# Nanobody edits against a Pasteurellaceae integrase arm-type DNA-binding domain

The target is an integrase arm-type DNA-binding domain-containing protein from Pasteurellaceae.

Target sequence: MAVTVKPLSVTECNNAKPKEKEYSLSDGLGLFLLVRATGVKIWRFQYYKPFTKKRTLISLGAFPSVSLKEAREIRDLYRSIALYWQKMSIR

Starting nanobody, numbered sequentially: EVQLVESGGGVVQPGGSLRLSCVASRIDFSTAIMAWYRQTPGNQRDWLATIFFDGQAVYADSVKGRFTVSRDNAKNTVYLQMNSLRPEDTALYYCRDLELDYWGQGTLVTVSS

The two are predicted to dock like this:
Amino acid sequence: MAVTVKPLSVTECNNAKPKEKEYSLSDGLGLFLLVRATGVKIWRFQYYKPFTKKRTLISLGAFPSVSLKEAREIRDLYRSIALYWQKMSIR
Amino acid sequence: EVQLVESGGGVVQPGGSLRLSCVASRIDFSTAIMAWYRQTPGNQRDWLATIFFDGQAVYADSVKGRFTVSRDNAKNTVYLQMNSLRPEDTALYYCRDLELDYWGQGTLVTVSS
């Protein structure tokens, strides 16, 4: 089986507490919640750009303004589109 | 350097509509992932919508059915069509390139009677 990260729950997102240094909680497939030392929680999504193969990191917005469900929708749509674009550029 | 210029803001009555534009320069717009946010004084910027290079979009639940994002890659422009506006939609509206983390200067929308 592929190595998998246990998906987050909404409860885990809500209960994550700030620490002296920022840290991340992963939802898998490149999506994670960055917990800043200030207590701000930011959805981040990491992926490889199909054309450059450069690792790219984007910020989706703050939890809970962006819900776990919404963050997953953005990740899942991007992954679907990225596969399509990768196939086109290989041609 | 990258520039994002929002426009189309103004004063509108409740129930009204506005169309915002964001023109981008010095980016590869055809592969860019663009998003709209808004900000009220004293608050963080709230995410509204993200639009991918193929035109597919994801919306925040608070604006689904009222706001529509679209893009015209030939004009390096992303649009936000805002319908059924409410006083709580009053904010400074920003476009953003999610991959390059660039923001525009914002365009003010005021919804008041």
């Amino acid at each position: 089986m592929a190595v998998t990260v246990k998906p987050l729950s909404v409860t885990e997102c809500n209960n994550a507490k700030p620490k002296e240094k920022e840290y991340s909680l992963s939802d898998g497939l490149g999506l994670f919640l960055l917990v800043r030392a200030t207590g701000v929680k930011i959805w981040r999504f990491q992926y490889y750009k199909p054309f450059t193969k450069k690792r790219t990191l984007i910020s989706l917005g703050a939890f809970p303004s962006v819900s776990l469900k919404e963050a997953r929708e953005i990740r899942d749509l991007y992954r679907s589109i990225a596969l399509y674009w990768q196939k086109m550029s290989i041609r | 350097e990258v520039q994002l210029v929002e426009s189309g803001g103004g004063v509108v009555q409740p129930g009204g509509s506005l169309r915002l534009s964001c023109v981008a320069s010095r980016i590869d717009f055809s592969t860019a992932i663009m998003a709209w946010y808004r900000q009220t004084p004293g608050n963080q910027r709230d995410w509204l919508a993200t639009i991918f290079f193929d035109g597919q979009a994801v919306y925040a639940d608070s604006v689904k059915g009222r706001f529509t994002v679209s893009r015209d890659n030939a004009k390096n422009t992303v649009y936000l069509q805002m319908n059924s506006l409410r006083p709580e939609d009053t904010a400074l509206y920003y476009c953003r390139d999610l991959e390059l983390d660039y923001w525009g200067q914002g365009t003010l929308v005021t919804v008041s009677s």

Every structure and binding outcome here is a computed prediction, not an experimental measurement.

## F52Y/F53Y

With F52Y/F53Y, predicted affinity falls far below the starting design's. In CDR2, Phe52 lies against target helix residues Ile74, Leu77, Tyr78 and Ile81, and Phe53 against Tyr78, Ile81 and Trp85. The mutant cannot be placed reliably. Added hydroxyls may be costly on this largely nonpolar surface, though neither edit is tested alone.

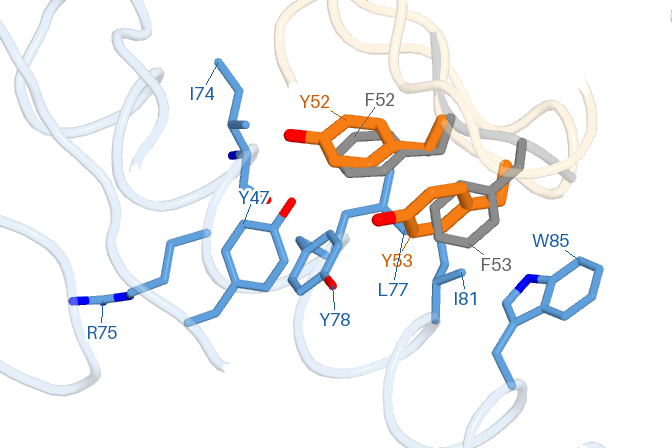
F52Y/F53Y overlaid on the earlier pose near Ile74, Tyr78, Ile81 and Trp85, with old side chains gray, new ones orange and target residues blue. Each close-up shows one of several predicted models, with close polar atoms joined by dashes; only those that persist from model to model count as bonds in the text.

## F52H/F53W/A57Y

F52H/F53W/A57Y severely undermines the modelled interaction. The same phenylalanines give way to a polar ring and a larger one, while CDR2's Ala57, which only grazes target Leu77, becomes bulky. No dependable pose emerges, leaving polarity and crowding as possible causes.

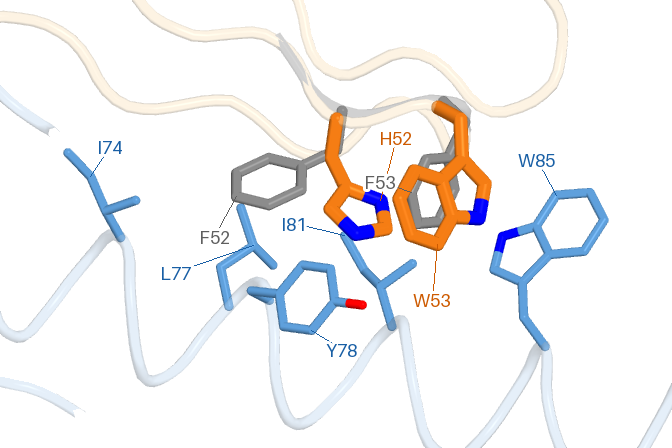
F52H and F53W overlaid on the earlier pose, with target Ile74, Leu77, Tyr78, Ile81 and Trp85.

## T31I/T50H/F52M

Much weaker binding is computed for T31I/T50H/F52M. Thr31 in CDR1 has no stable contact in the incumbent, still the starting design, and Thr50 in CDR2 only brushes target Ile74. Losing the Phe52 ring or placing histidine beside a nonpolar patch could hurt, but the mutant's placement is too uncertain to tell.

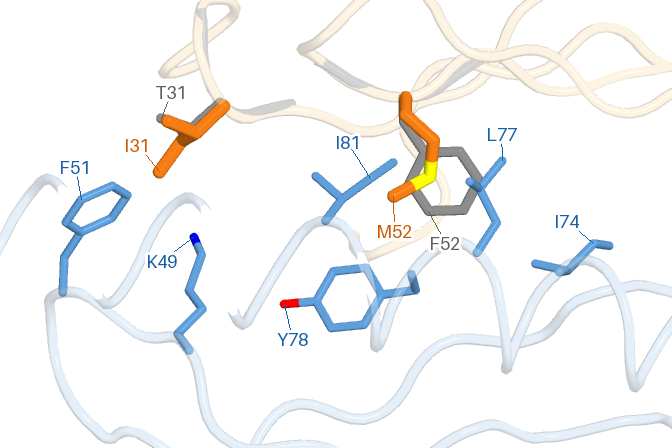
F52M and T31I overlaid on the earlier pose, with target Lys49, Ile74, Leu77, Tyr78 and Ile81.

## V58L/R96Y/L98Y

The prediction for V58L/R96Y/L98Y is a loss. Val58 in CDR2 rests on target Glu73 and Ile74. In CDR3, Arg96 hydrogen-bonds to the backbone of target Ser59, and Leu98 meets the neighboring strand residue Ile58. All the replacements change shape at occupied sites, and the resulting pose is unreliable.

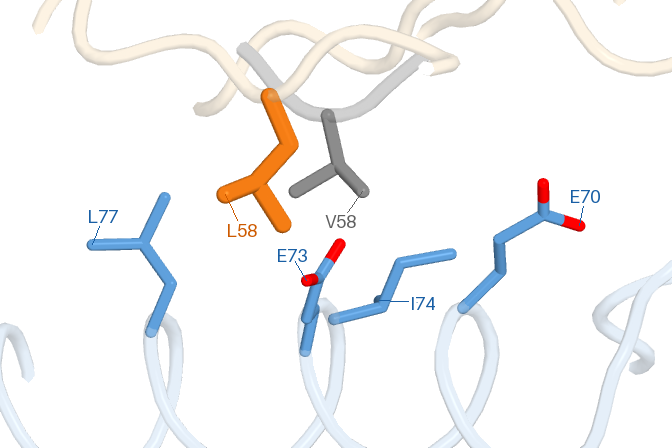
V58L beside target Glu70, Glu73, Ile74 and Leu77.

## F52I/D54Y/V58L

Under F52I/D54Y/V58L, predicted affinity diminishes. These CDR2 edits all face the target helix, including Asp54, which lies against target Ile81. The model again settles on no trustworthy arrangement. V58L is shared with the previous mutant, which makes it suspect without isolating its effect.

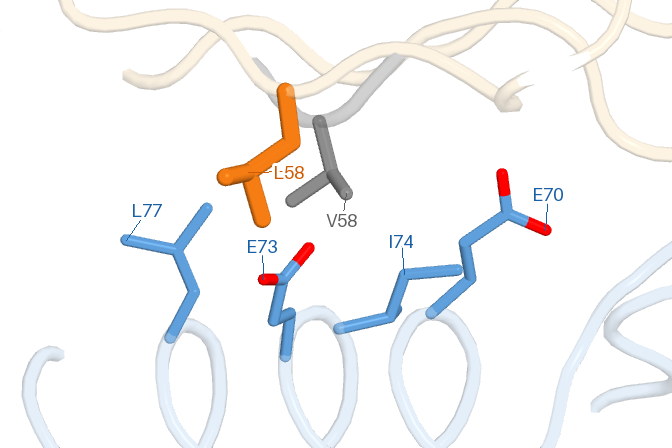
V58L with target Glu70, Glu73, Ile74 and Leu77.

## D54T/Q56R/L98M

D54T/Q56R/L98M leaves the modelled interaction essentially undisturbed. Thr54 only skims target Ile81 and Trp85, Arg56 keeps the contact that CDR2's Gln56 makes with target Leu77, and Met98 reaches target Leu60 as well as Ile58. A flexible hydrophobe seems acceptable along this strand, but the incumbent stays.

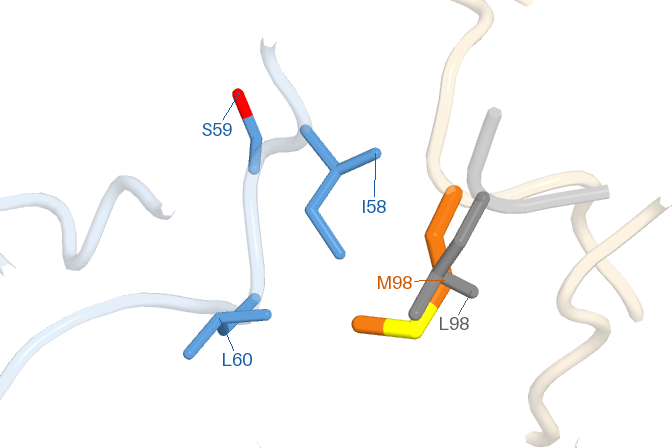
L98M beside target Ile58, Ser59 and Leu60.

## D28E/S30D/F53M

Tighter binding is computed for D28E/S30D/F53M, which becomes the incumbent. Neither CDR1 position, 28 or 30, holds a steady contact before or after. Met53 keeps target Trp85 but gives up Phe53's contacts with Tyr78 and Ile81. A flexible chain may sit more comfortably here, although the contacts do not explain the gain.

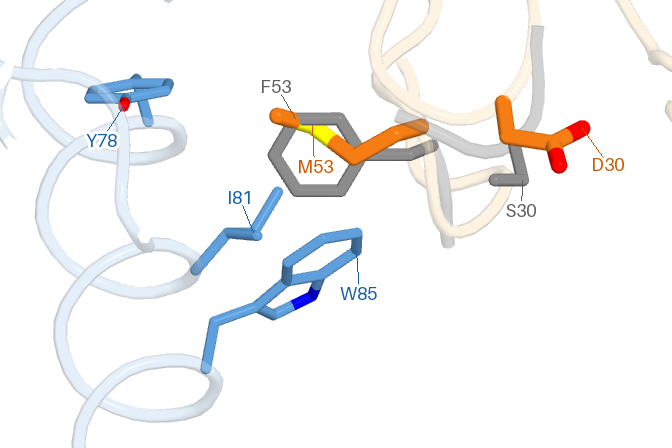
F53M and S30D with target Tyr78, Ile81 and Trp85.

## F52M/V58H/E99W

The call on F52M/V58H/E99W is a large predicted loss, and no credible pose is found. Besides altering helix-facing Phe52 and Val58, the mutant removes CDR3's Glu99, which hydrogen-bonds to target Tyr47, forms a salt bridge with Lys49 and rests on Thr56. Tryptophan cannot supply that charge pairing, one plausible contributor.

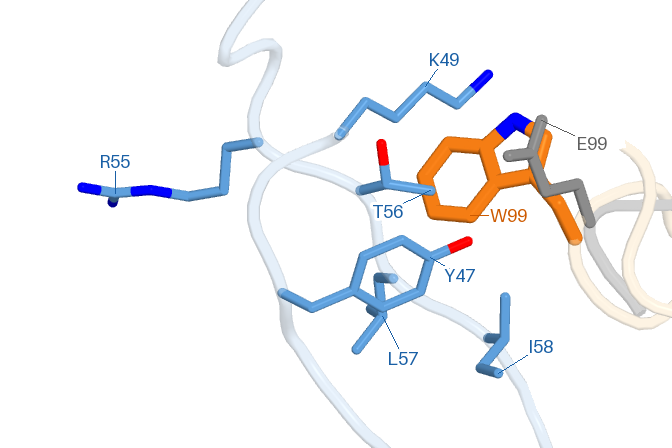
E99W overlaid on the earlier pose, with target Tyr47, Lys49, Thr56 and Ile58.

## T50P/F52S

Predicted affinity drops sharply with T50P/F52S, and the binder's position becomes uncertain. Serine offers little to cover the target's Ile74, Leu77, Tyr78 and Ile81. Proline at 50, where threonine is just within reach of Ile74, may also distort the strand leading into the CDR2 loop.

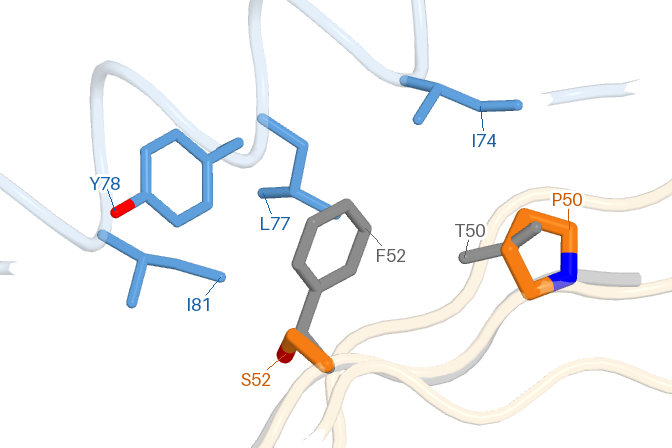
F52S and T50P overlaid on the earlier pose, with target Ile74, Leu77, Tyr78 and Ile81.

## D54N/Y59R

D54N/Y59R reinforces the modelled interaction, and both edits carry forward. Asn54 keeps aspartate's contact with target Ile81 without its charge. Tyr59 in CDR2 only grazes target Glu70, and Arg59 finds no steady partner. Nearby, binder Lys64 gains a salt bridge to target Glu73, although binder Asp61 also approaches that acid. A more positive binder surface may suit this acidic stretch of helix.

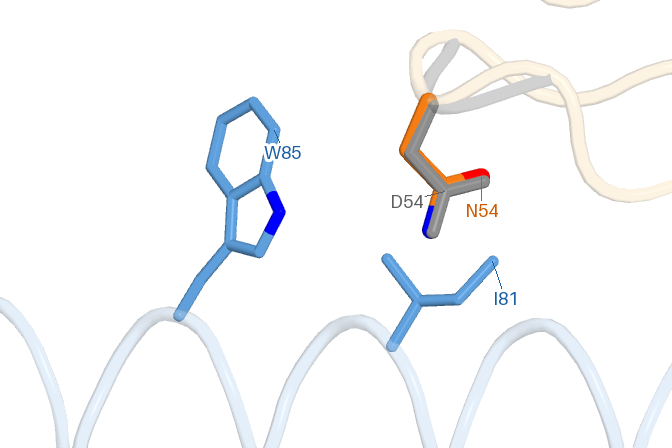
D54N beside target Ile81 and Trp85.

## T50M/F52V/R96K

Tighter binding is computed for T50M/F52V/R96K, making it the incumbent. Thr50, by now resting on target Ile74, becomes a methionine that spans Ile74 and Leu60. Val52 releases Ile74 but keeps Leu77, Tyr78 and Ile81. Lys96 loses arginine's hydrogen bond to target Ser59 and has no stable contact.

Elsewhere, binder Thr31 gains backbone and side-chain hydrogen bonds to target Lys49 and settles against Pro50. The framework gives up contacts: Tyr37 with the target's Leu60 backbone, Asp46 with Ser65, and Trp47 with Ile74. Growing at 50 while shrinking at 52 may let CDR1 seat better, though no single edit can take the credit.

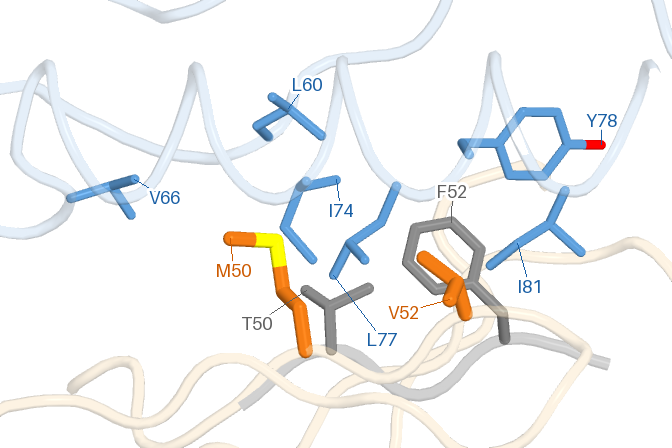
F52V and T50M with target Leu60, Ile74, Leu77, Tyr78 and Ile81.

## D30L/V52M

D30L/V52M registers as a large predicted loss. Leu30, like Asp30, only brushes target Trp85. Met52 regains target Ile74, and the framework contacts of Tyr37 and Trp47 return. However, binder Thr31 loses its backbone hydrogen bonds to target Lys49 and Tyr78 and its contact with Pro50. This suggests that a longer residue at 52, alongside Met50, displaces CDR1.

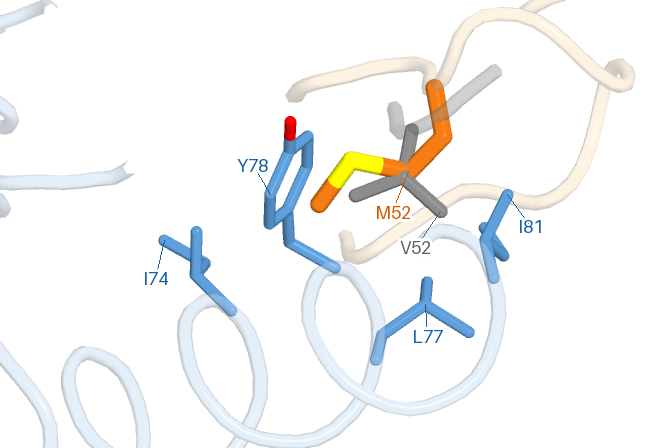
V52M with target Ile74, Leu77, Tyr78 and Ile81.

## R26K/I33R/N54L

Predicted affinity is greatly diminished by R26K/I33R/N54L, with no reliable pose. Arg26 in CDR1 has no steady partner, and Asn54 lies on target Ile81. Ile33, also in CDR1, sits against target Phe45 and Tyr78, so putting a long, charged arginine into that aromatic site is the likeliest problem.

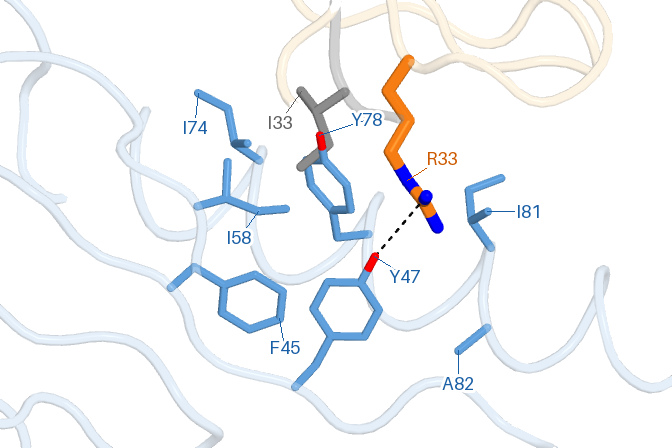
I33R among target Phe45, Tyr47, Ile58, Ile74 and Tyr78.

## E28M/L98E

E28M/L98E strongly undermines the modelled interaction, leaving the pose unresolved. Glu28 makes only marginal contact with target Lys49, whereas Leu98 now covers target Ile58 and Leu60. A carboxylate probably suits those aliphatic residues poorly, and removing the acid near Lys49 may add to the cost.

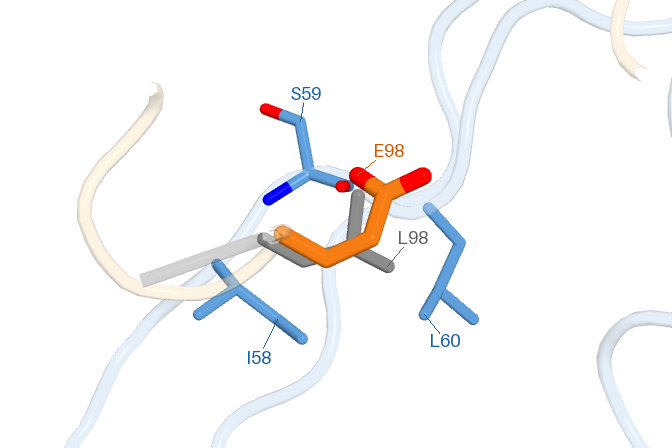
L98E overlaid on the earlier pose, with target Ile58, Ser59 and Leu60.

## T31S/A32S/M53F

Far weaker binding is computed for T31S/A32S/M53F, and the binder shifts. Ser31 keeps target Trp85 but loses threonine's hydrogen bonds and its contact with Pro50. Ser32 loses alanine's faint touch on target Lys49. The incumbent's Met53 spans target Tyr78, Ile81, Ala82 and Trp85, while Phe53 holds only Ile81. Threonine's methyl group and methionine's flexibility may both help preserve the fit.

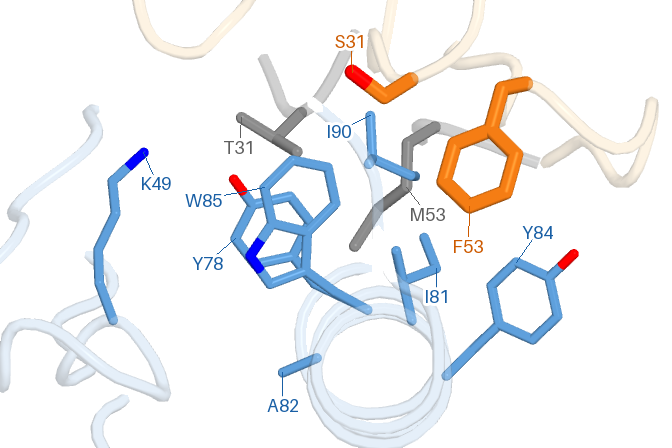
M53F and T31S with target Lys49, Tyr78, Ile81, Ala82 and Trp85.

## A32S/I33T/L98F

The verdict on A32S/I33T/L98F is a large predicted loss. Ser32 again has no steady contact, and Thr33 keeps target Tyr78 but loses Phe45. Phe98 reaches beyond target Ile58 and Leu60 to Ile74 and Tyr78. The pose shifts, and binder Thr31 parts from target Lys49 and Pro50. The ring's wider reach appears not to compensate.

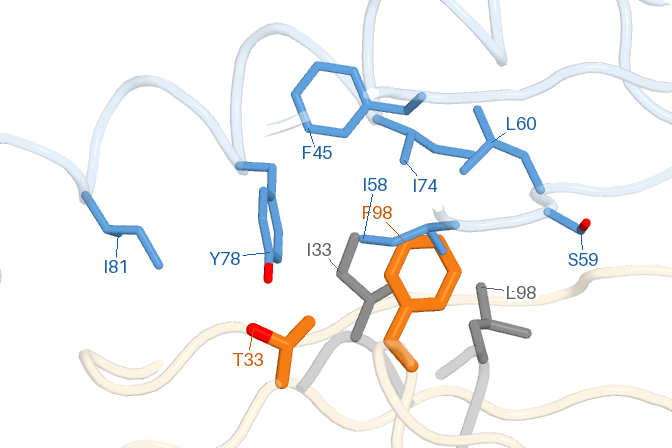
L98F and I33T with target Phe45, Ile58, Leu60, Ile74 and Tyr78.

## D30S/N54S/V58I

With D30S/N54S/V58I, predicted affinity falls far below the incumbent's. The serines lose Asp30's light touch on target Trp85 and Asn54's contact with Ile81. Binder Ile58 keeps target Glu73 and Ile74 but trades Glu70 for Leu77. The binder moves, regaining framework hydrogen bonds while Thr31 again leaves target Lys49 and Pro50. Even these modest changes in size seem enough, together, to unseat CDR1.

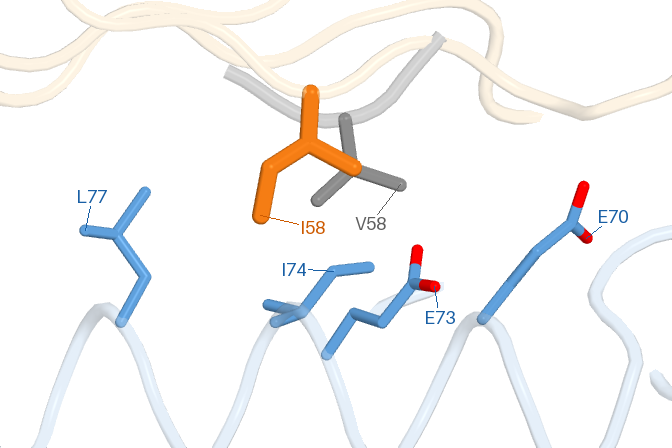
V58I beside target Glu70, Glu73, Ile74 and Leu77.

## The final design

The best design combines D28E/S30D/F53M, D54N/Y59R and T50M/F52V/R96K. It is predicted to bind far better than the start, with a confidently modelled interface.

Final sequence: EVQLVESGGGVVQPGGSLRLSCVASRIEFDTAIMAWYRQTPGNQRDWLAMIVMNGQAVRADSVKGRFTVSRDNAKNTVYLQMNSLRPEDTALYYCKDLELDYWGQGTLVTVSS

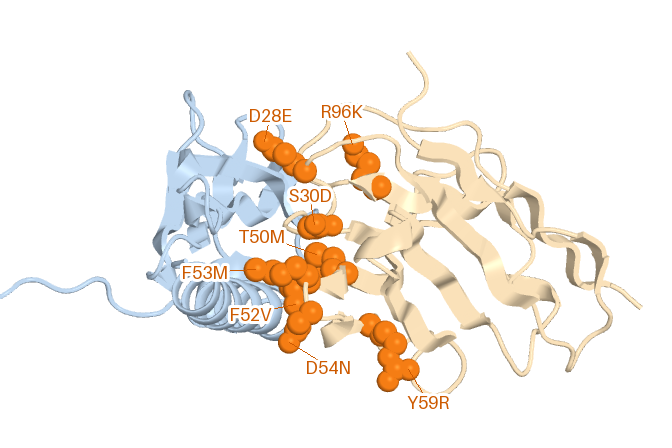
The final complex, with the target pale blue, the binder pale orange and side chains that differ from the start as orange spheres.

## What the predictions favor

Along the target helix from Ile74 to Trp85, the predictions favor fitted aliphatic side chains. Binder Met50 links target Leu60 and Ile74, compact Val52 covers Leu77, Tyr78 and Ile81, and flexible Met53 extends to Ala82 and Trp85. Treat positions 50 and 52 as a pair, since valine at 52 appears only alongside Met50. Binder Asn54 and Gln56 rest on Ile81 and Leu77, while Val58 and framework Trp47 sit near Glu70.

On the target's strands, they favor aliphatic residues too: binder Ile33 against Phe45 and the helix's Tyr78, and leucine, or possibly methionine, at 98 against Ile58 and Leu60. Target Lys49 calls for polar partners. Keep binder Glu99 for its salt bridge there and its hydrogen bond to Tyr47, and Thr31 for its hydrogen bonds to Lys49 and Tyr78.

The predictions disfavor charge at binder positions 33 and 98, polar residues at 52, larger residues at 58, and added length at 52 once Met50 is present. Each warning rests on combined edits. Above all, avoid trading Thr31's hold on the target's Lys49–Pro50 edge for framework contacts, an exchange that repeatedly accompanies much weaker predicted binding.